# Fitting a minibinder to a Corynebacterium helix-turn-helix protein

The surface we set out to examine belongs to a helix-turn-helix domain-containing protein from Corynebacterium. It was formed by two helical stretches and their neighboring loops, with tryptophans and aliphatic side chains lying among polar and charged groups. A 65-residue minibinder covered it with its first two helices.

The target sequence: MPESPRSPRALYPAWPHDEHVINPAHEVVQRFARAVERLALRTSTSDVARACNLPVATVSSVVRGAAWPSTLTLAKLEHGTGHHLWRVREKKHRIPPQ

The starting binder: SEDELSEDDELEIKFIARYLKDGTMDDYFAAKDLFFENNYKNMSKKTREKILKLFQEFEKKHLNQ

Every structure and ranking here was computed, and none was measured. Each mutant carried several changes to the binder and was compared with the baseline, the best design up to that point.

## 1. Glu12 to Leu, Phe15 to Tyr, Asn38 to Met

We began in the middle of the interface. Glu12 hydrogen-bonded to target Thr71 and the Leu72 backbone, Phe15 lay against target Leu74, Ala75, Glu78 and Trp86, and Asn38 bonded to the backbone of target Trp68 and Pro69.

This mutant ranked far lower, with no reliable placement on the target. Leucine could not have kept the glutamate's hydrogen bonds, and tyrosine may have buried a hydroxyl, but the effects could not be separated.

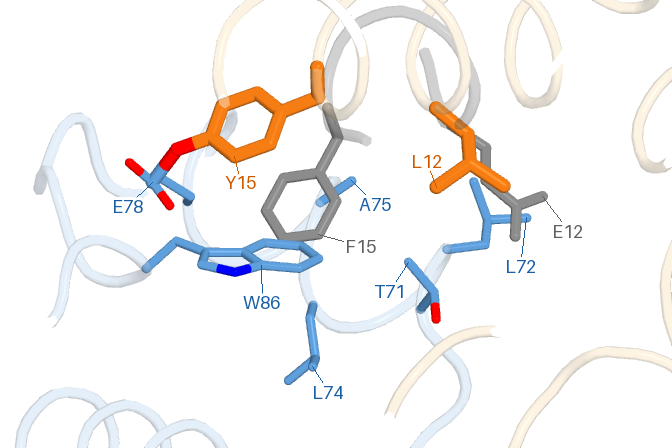
Phe15 to Tyr and Glu12 to Leu near target Thr71, Leu72 and Trp86, with old side chains gray, new ones orange and target residues blue. In every panel, a dashed line is a polar contact in that particular model; the description keeps to bonds found in a majority of the models.

## 2. Ala30 to Gly, Leu34 to Asn

On the second helix, Ala30 sat against target Ala25, Val28 and Trp86, while Leu34 touched target Trp68, Pro69 and Trp86.

The ranking fell steeply, and the binder's position became uncertain. Both changes withdrew nonpolar surface from a hydrophobic patch, and glycine may also have loosened the helix.

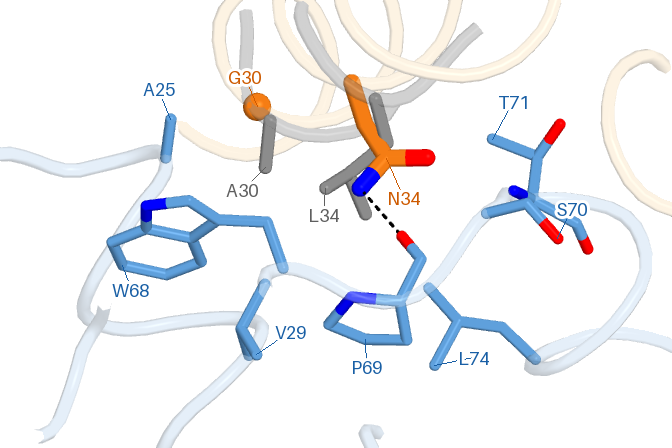
Leu34 to Asn and Ala30 to Gly near target Ala25, Val29, Trp68 and Pro69.

## 3. Asp33 to Met, Asn38 to Val

Along the same helix, Asp33 had no lasting partner, and Asn38 reached the backbone of target Trp68 and Pro69 while brushing Ser70.

The pair ranked higher and became the baseline. Met33 now lay against target His26 and Trp68, and Val38 against target Trp68, Pro69 and Ser70. Nonpolar cover around that tryptophan probably outweighed the lost hydrogen bonds.

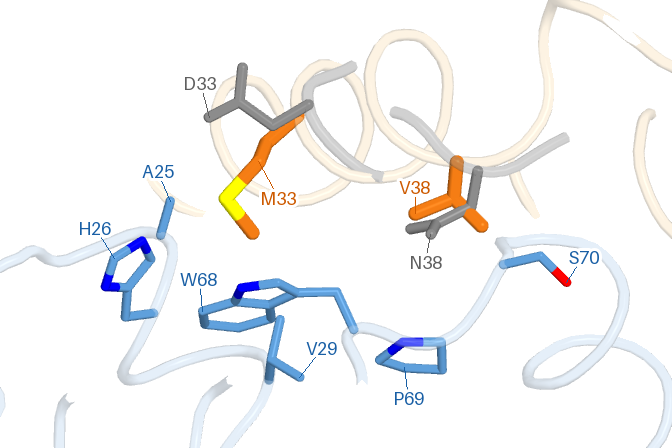
Asn38 to Val and Asp33 to Met near target His26, Trp68, Pro69 and Ser70.

## 4. Leu11 to Gln, Arg18 to Leu, Val38 to Asp

Leu11 rested on target His79 and Arg18 on target His84, both from the first helix. Val38 covered target Trp68, Pro69 and Ser70.

Here the design ranked much lower, and no dependable complex emerged. Putting a charge against the tryptophan and proline was a plausible cost, though the other changes may have contributed.

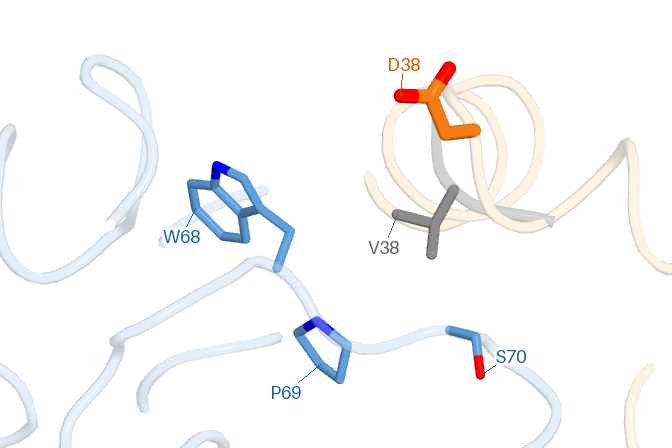
Val38 to Asp beside target Trp68, Pro69 and Ser70, with the mutant laid onto the earlier design's pose.

## 5. Glu12 to Gln, Phe15 to Asn, Asp27 to Ser

Glu12 bonded to target Thr71 and Leu72, and Phe15 spanned target Phe32, Leu74, Ala75, Glu78 and Trp86. Asp27 hydrogen-bonded to target Trp86 and paired with Arg87.

The ranking stayed about level, so the baseline stood. Gln12 and Ser27 preserved the hydrogen bonds, although the salt bridge went. Asn15 touched target Ala75 and bonded to Glu78, which perhaps offset some of the lost ring's packing.

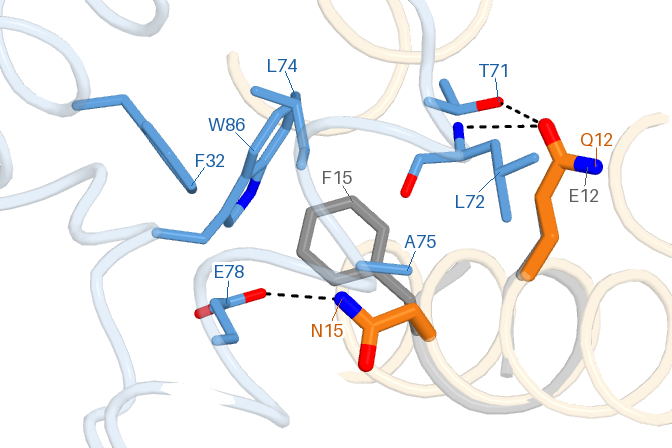
Phe15 to Asn and Glu12 to Gln near target Thr71, Leu72, Ala75 and Glu78.

## 6. Glu12 to Gln, Asn39 to Ser

Glu12 again started out bonded to target Thr71 and the Leu72 backbone. Asn39, on the second helix, leaned on target Ser70.

This combination ranked higher, and both changes were carried forward. Gln12 repeated the glutamate's contacts, while Ser39 hydrogen-bonded to the side chain and backbone of target Thr71. Those new bonds offered a likely explanation, although the serine was never tested alone.

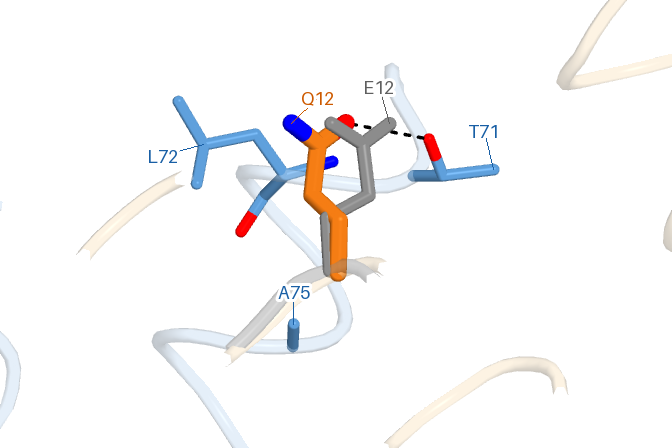
Glu12 to Gln beside target Thr71, Leu72 and Ala75.

## 7. Gln12 to Ser, Phe15 to Met, Phe35 to Met

Gln12 held target Thr71 and Leu72, Phe15 filled the space by target Phe32 and Trp86, and Phe35 only grazed target Thr71.

The mutant ranked far below the baseline. Ser12, apparently too short, lost the hydrogen bonds. Met15 touched target Thr71, Leu74 and Ala75 but missed both aromatic rings, and Met35 remained marginal. Both of the first helix's losses probably mattered.

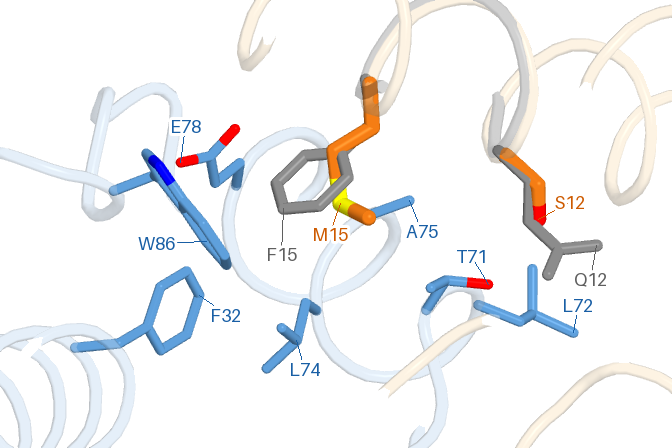
Phe15 to Met and Gln12 to Ser near target Phe32, Thr71, Leu72 and Trp86.

## 8. Tyr19 to Ile, Met43 to Val, Leu52 to Ile

Tyr19 lay across target Glu78, Trp86 and Arg87, with hydrogen bonds to Glu78 and Arg87. Met43, in a loop, scarcely reached target Thr71, and Leu52, in the third helix, had no regular target contact.

A higher ranking made this the baseline. Ile19 touched only target Trp86, and Val43 and Ile52 stayed off the interface. Meanwhile, binder Arg18 bonded to the target Trp86 backbone, binder Ala31 met that tryptophan, and binder Leu34 reached target Pro69. The smaller side chain may have let the helices settle closer, though the other changes could have helped internally.

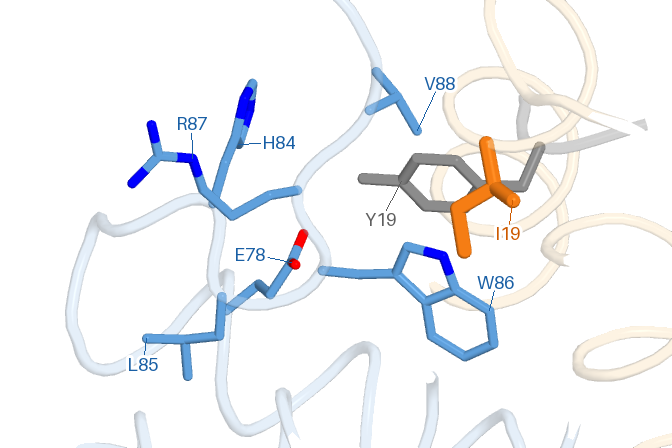
Tyr19 to Ile near target Glu78, Trp86 and Arg87.

## 9. Phe15 to Glu, Leu34 to Trp, Phe35 to Ala

Phe15 and Leu34 both pressed on target Trp86, with Leu34 also reaching target Val29, Trp68 and Pro69. Phe35 just skimmed target Thr71.

The result ranked far lower and lacked a trustworthy pose. A new negative charge near target Glu78, an oversized ring at 34, or a cavity at 35 could each have been responsible.

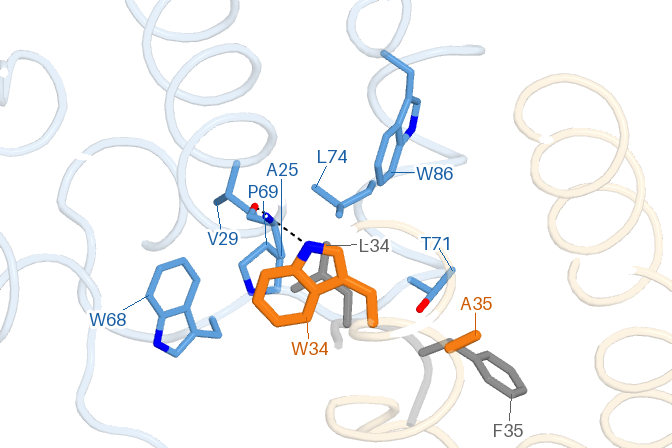
Leu34 to Trp and Phe35 to Ala near target Val29, Trp68, Thr71 and Trp86.

## 10. Lys21 to Glu, Ser39 to Tyr

Lys21, on the first helix, had no consistent partner, whereas Ser39 hydrogen-bonded to target Thr71.

This one ranked lower. Glu21 remained free, Tyr39 lay on target Ser70 without those bonds, and binder Val38 slipped off target Pro69. The position seemed to suit a small hydroxyl side chain, although the charge reversal at 21 could not be excluded.

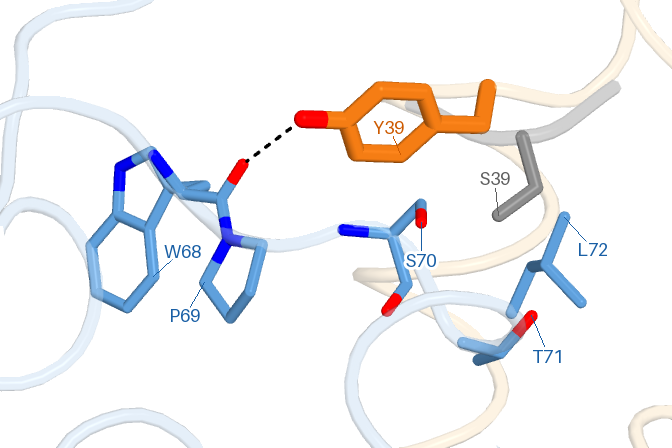
Ser39 to Tyr near target Pro69, Ser70 and Thr71.

## 11. Asp26 to Glu, Ala31 to Val

Early in the second helix, Asp26 touched target Pro24, and Ala31 touched target Trp86.

The ranking hardly moved, and neither change was kept. Glu26 and Val31 had the same partners, suggesting that both sites had a little room to spare.

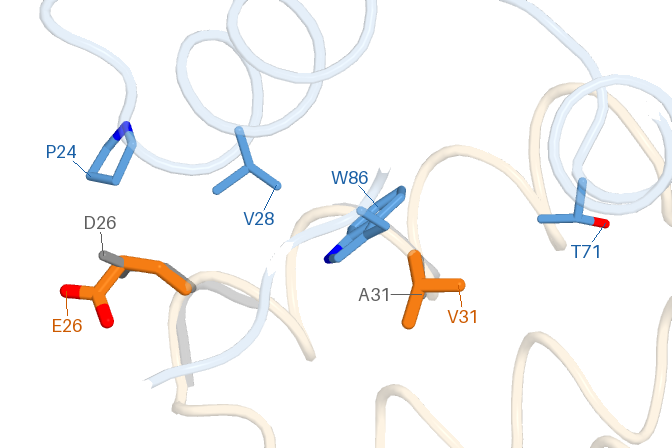
Asp26 to Glu and Ala31 to Val near target Pro24, Val28 and Trp86.

## 12. Lys21 to Gln, Asp26 to Ile

Lys21 was still without a regular contact, and Asp26 still rested on target Pro24.

Mutant and baseline ranked about alike, so the baseline remained. Gln21 found no partner, and Ile26 stayed on the proline. This edge of the interface appeared indifferent to charge.

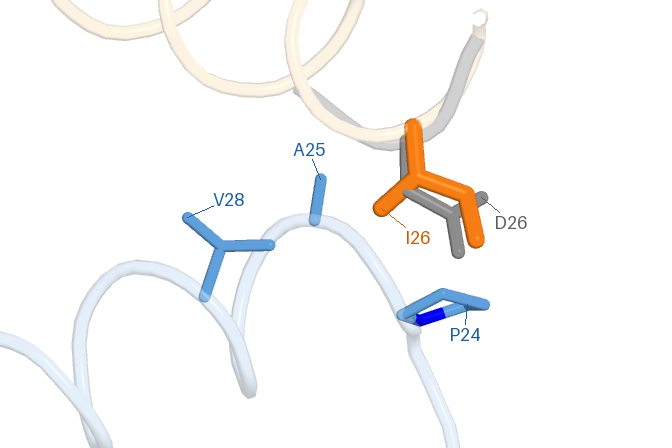
Asp26 to Ile beside target Pro24, Ala25 and Val28.

## 13. Ile19 to Met, Asp27 to Ile, Phe29 to Val

Ile19 lay on target Trp86, Asp27 hydrogen-bonded to it, and Phe29 made glancing contact with target Ala25.

Together these ranked much lower. Met19 kept its contact and Val29 stayed peripheral, but Ile27 disengaged, and binder Ala30, Ala31 and Leu34 all left target Trp86. The hydrogen bond, which serine had preserved earlier, may have held the second helix in place.

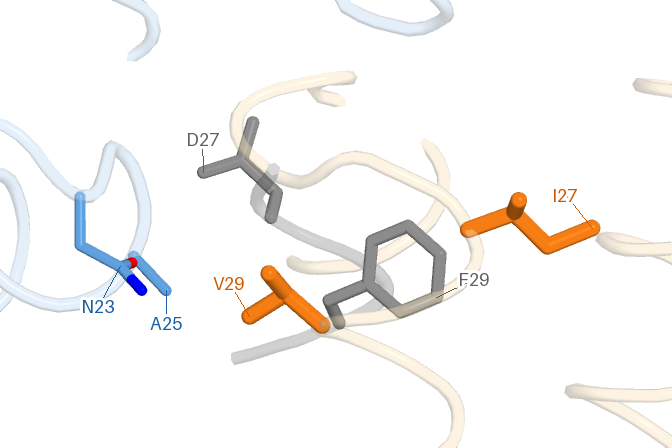
Asp27 to Ile and Phe29 to Val near target Asn23 and Ala25, with the old binder laid onto the new pose.

## 14. Asp8 to Glu, Arg18 to Val, Asp22 to Tyr

Along the first helix, Asp8 touched target Leu72 and paired with Lys76. Arg18 formed a salt bridge with target Glu78 and contacted His84 and the Trp86 backbone. Asp22 lay on target Val88.

The ranking was essentially unchanged, and we stayed with the baseline. Glu8 and Tyr22 kept their partners, while Val18 lost all of its own. Either the arginine contributed little, or new packing by binder Leu11 on target Ala75 and Lys76 compensated.

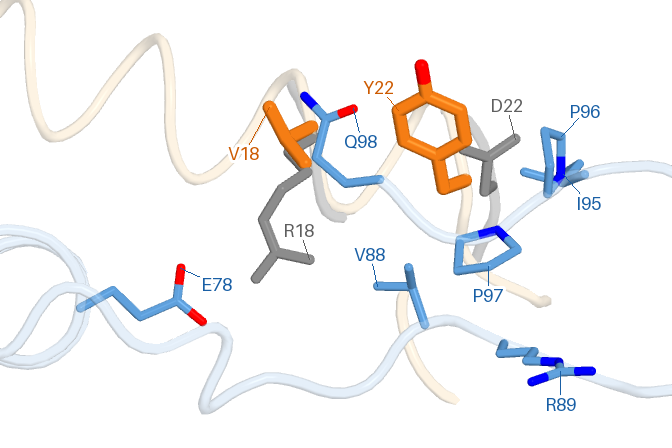
Asp22 to Tyr and Arg18 to Val near target Glu78, Val88 and Arg89.

## 15. Phe15 to Met, Phe35 to Leu

Phe15 reached in to target Phe32 and Trp86, while Phe35 lay at the fringe of target Thr71.

The mutant ranked lower. Met15 again missed both rings, and although Leu35 settled on target Thr71, binder Leu34 and Val38 let go of target Pro69. Since the mutant with Asn15 had held level, the missing ring was probably not the whole story, and Phe35 may have supported the binder's fold.

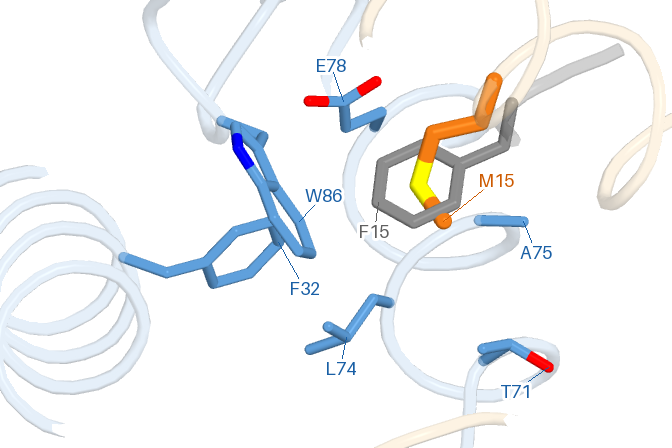
Phe15 to Met near target Phe32, Leu74, Ala75 and Trp86.

## 16. Arg18 to Lys, Ile19 to Val, Asp26 to Ser

Arg18 engaged target Glu78, His84 and Trp86, Ile19 lay on target Trp86, and Asp26 met target Pro24.

This design ranked about even with the baseline and was set aside. Lys18 retained only the salt bridge, while Val19 and Ser26 kept their partners. Similar chemistry at 18 and 19 seemed to be enough.

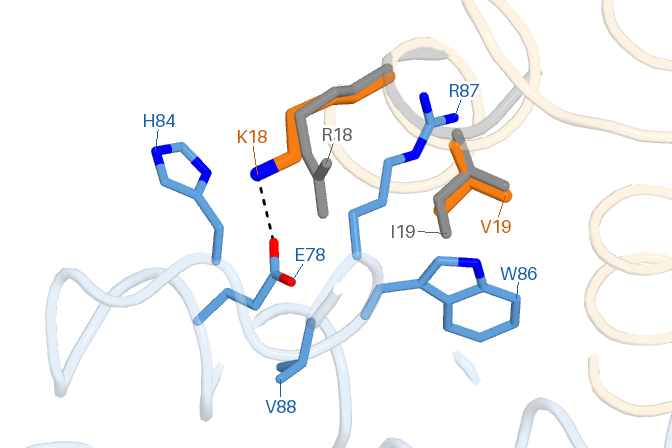
Arg18 to Lys and Ile19 to Val near target Glu78, His84 and Trp86.

## 17. Ile16 to Phe, Ala30 to Asn

Ile16, on the first helix, touched target Thr71, and Ala30 nestled among target Ala25, Val28 and Trp86.

The ranking dropped a long way. Phe16 stayed on the threonine, but Asn30 traded target Ala25 for Pro24, and binder Met33 lost target His26 and Trp68. Extra bulk at either site may have displaced the second helix.

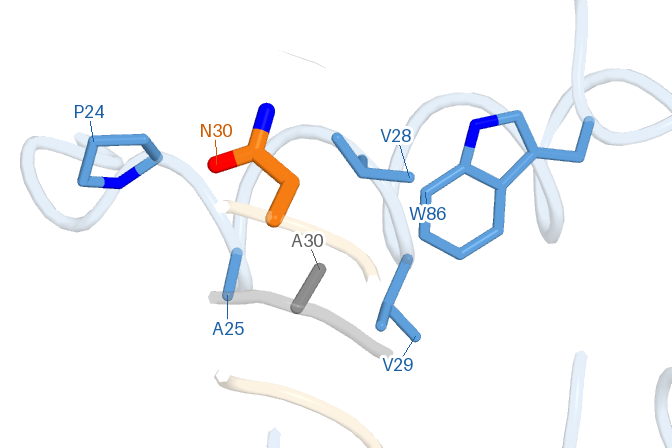
Ala30 to Asn near target Pro24, Ala25, Val28 and Trp86.

## What the predictions favored

The best design was mutant 8, which ranked far higher than the start and had a confidently predicted interface. It carried Gln12, Ile19, Met33, Val38, Ser39, Val43 and Ile52.

Its sequence: SEDELSEDDELQIKFIARILKDGTMDDYFAAKMLFFEVSYKNVSKKTREKIIKLFQEFEKKHLNQ

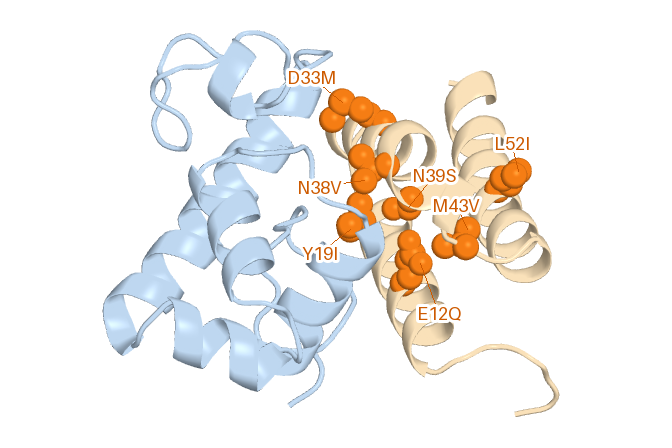
The final complex, with the target pale blue, the binder pale orange and side chains that differ from the start as orange spheres.

Because changes came in groups, the lessons for single positions remained inferences. The predictions favored nonpolar cover over target Trp68 and Trp86, supplied by alanine at binder position 30, leucine at 34, methionine at 33, valine at 38 and a branched aliphatic residue at 19. Phenylalanine at 15 packed most broadly, although asparagine was tolerated in one combination.

Around that core, the models preferred well-placed hydrogen bonds: glutamine or glutamate at 12 and serine at 39 for target Thr71, and aspartate or serine at 27 for target Trp86. Binder positions 18, 21, 22 and 26 looked more forgiving.

The predictions argued against charge at 15 or 38, bulk at 39, a short or nonpolar side chain at 12, and a nonpolar one at 27. Every mutant that replaced the binder's Ala30, Leu34 or Phe35 ranked lower, so those were best left alone.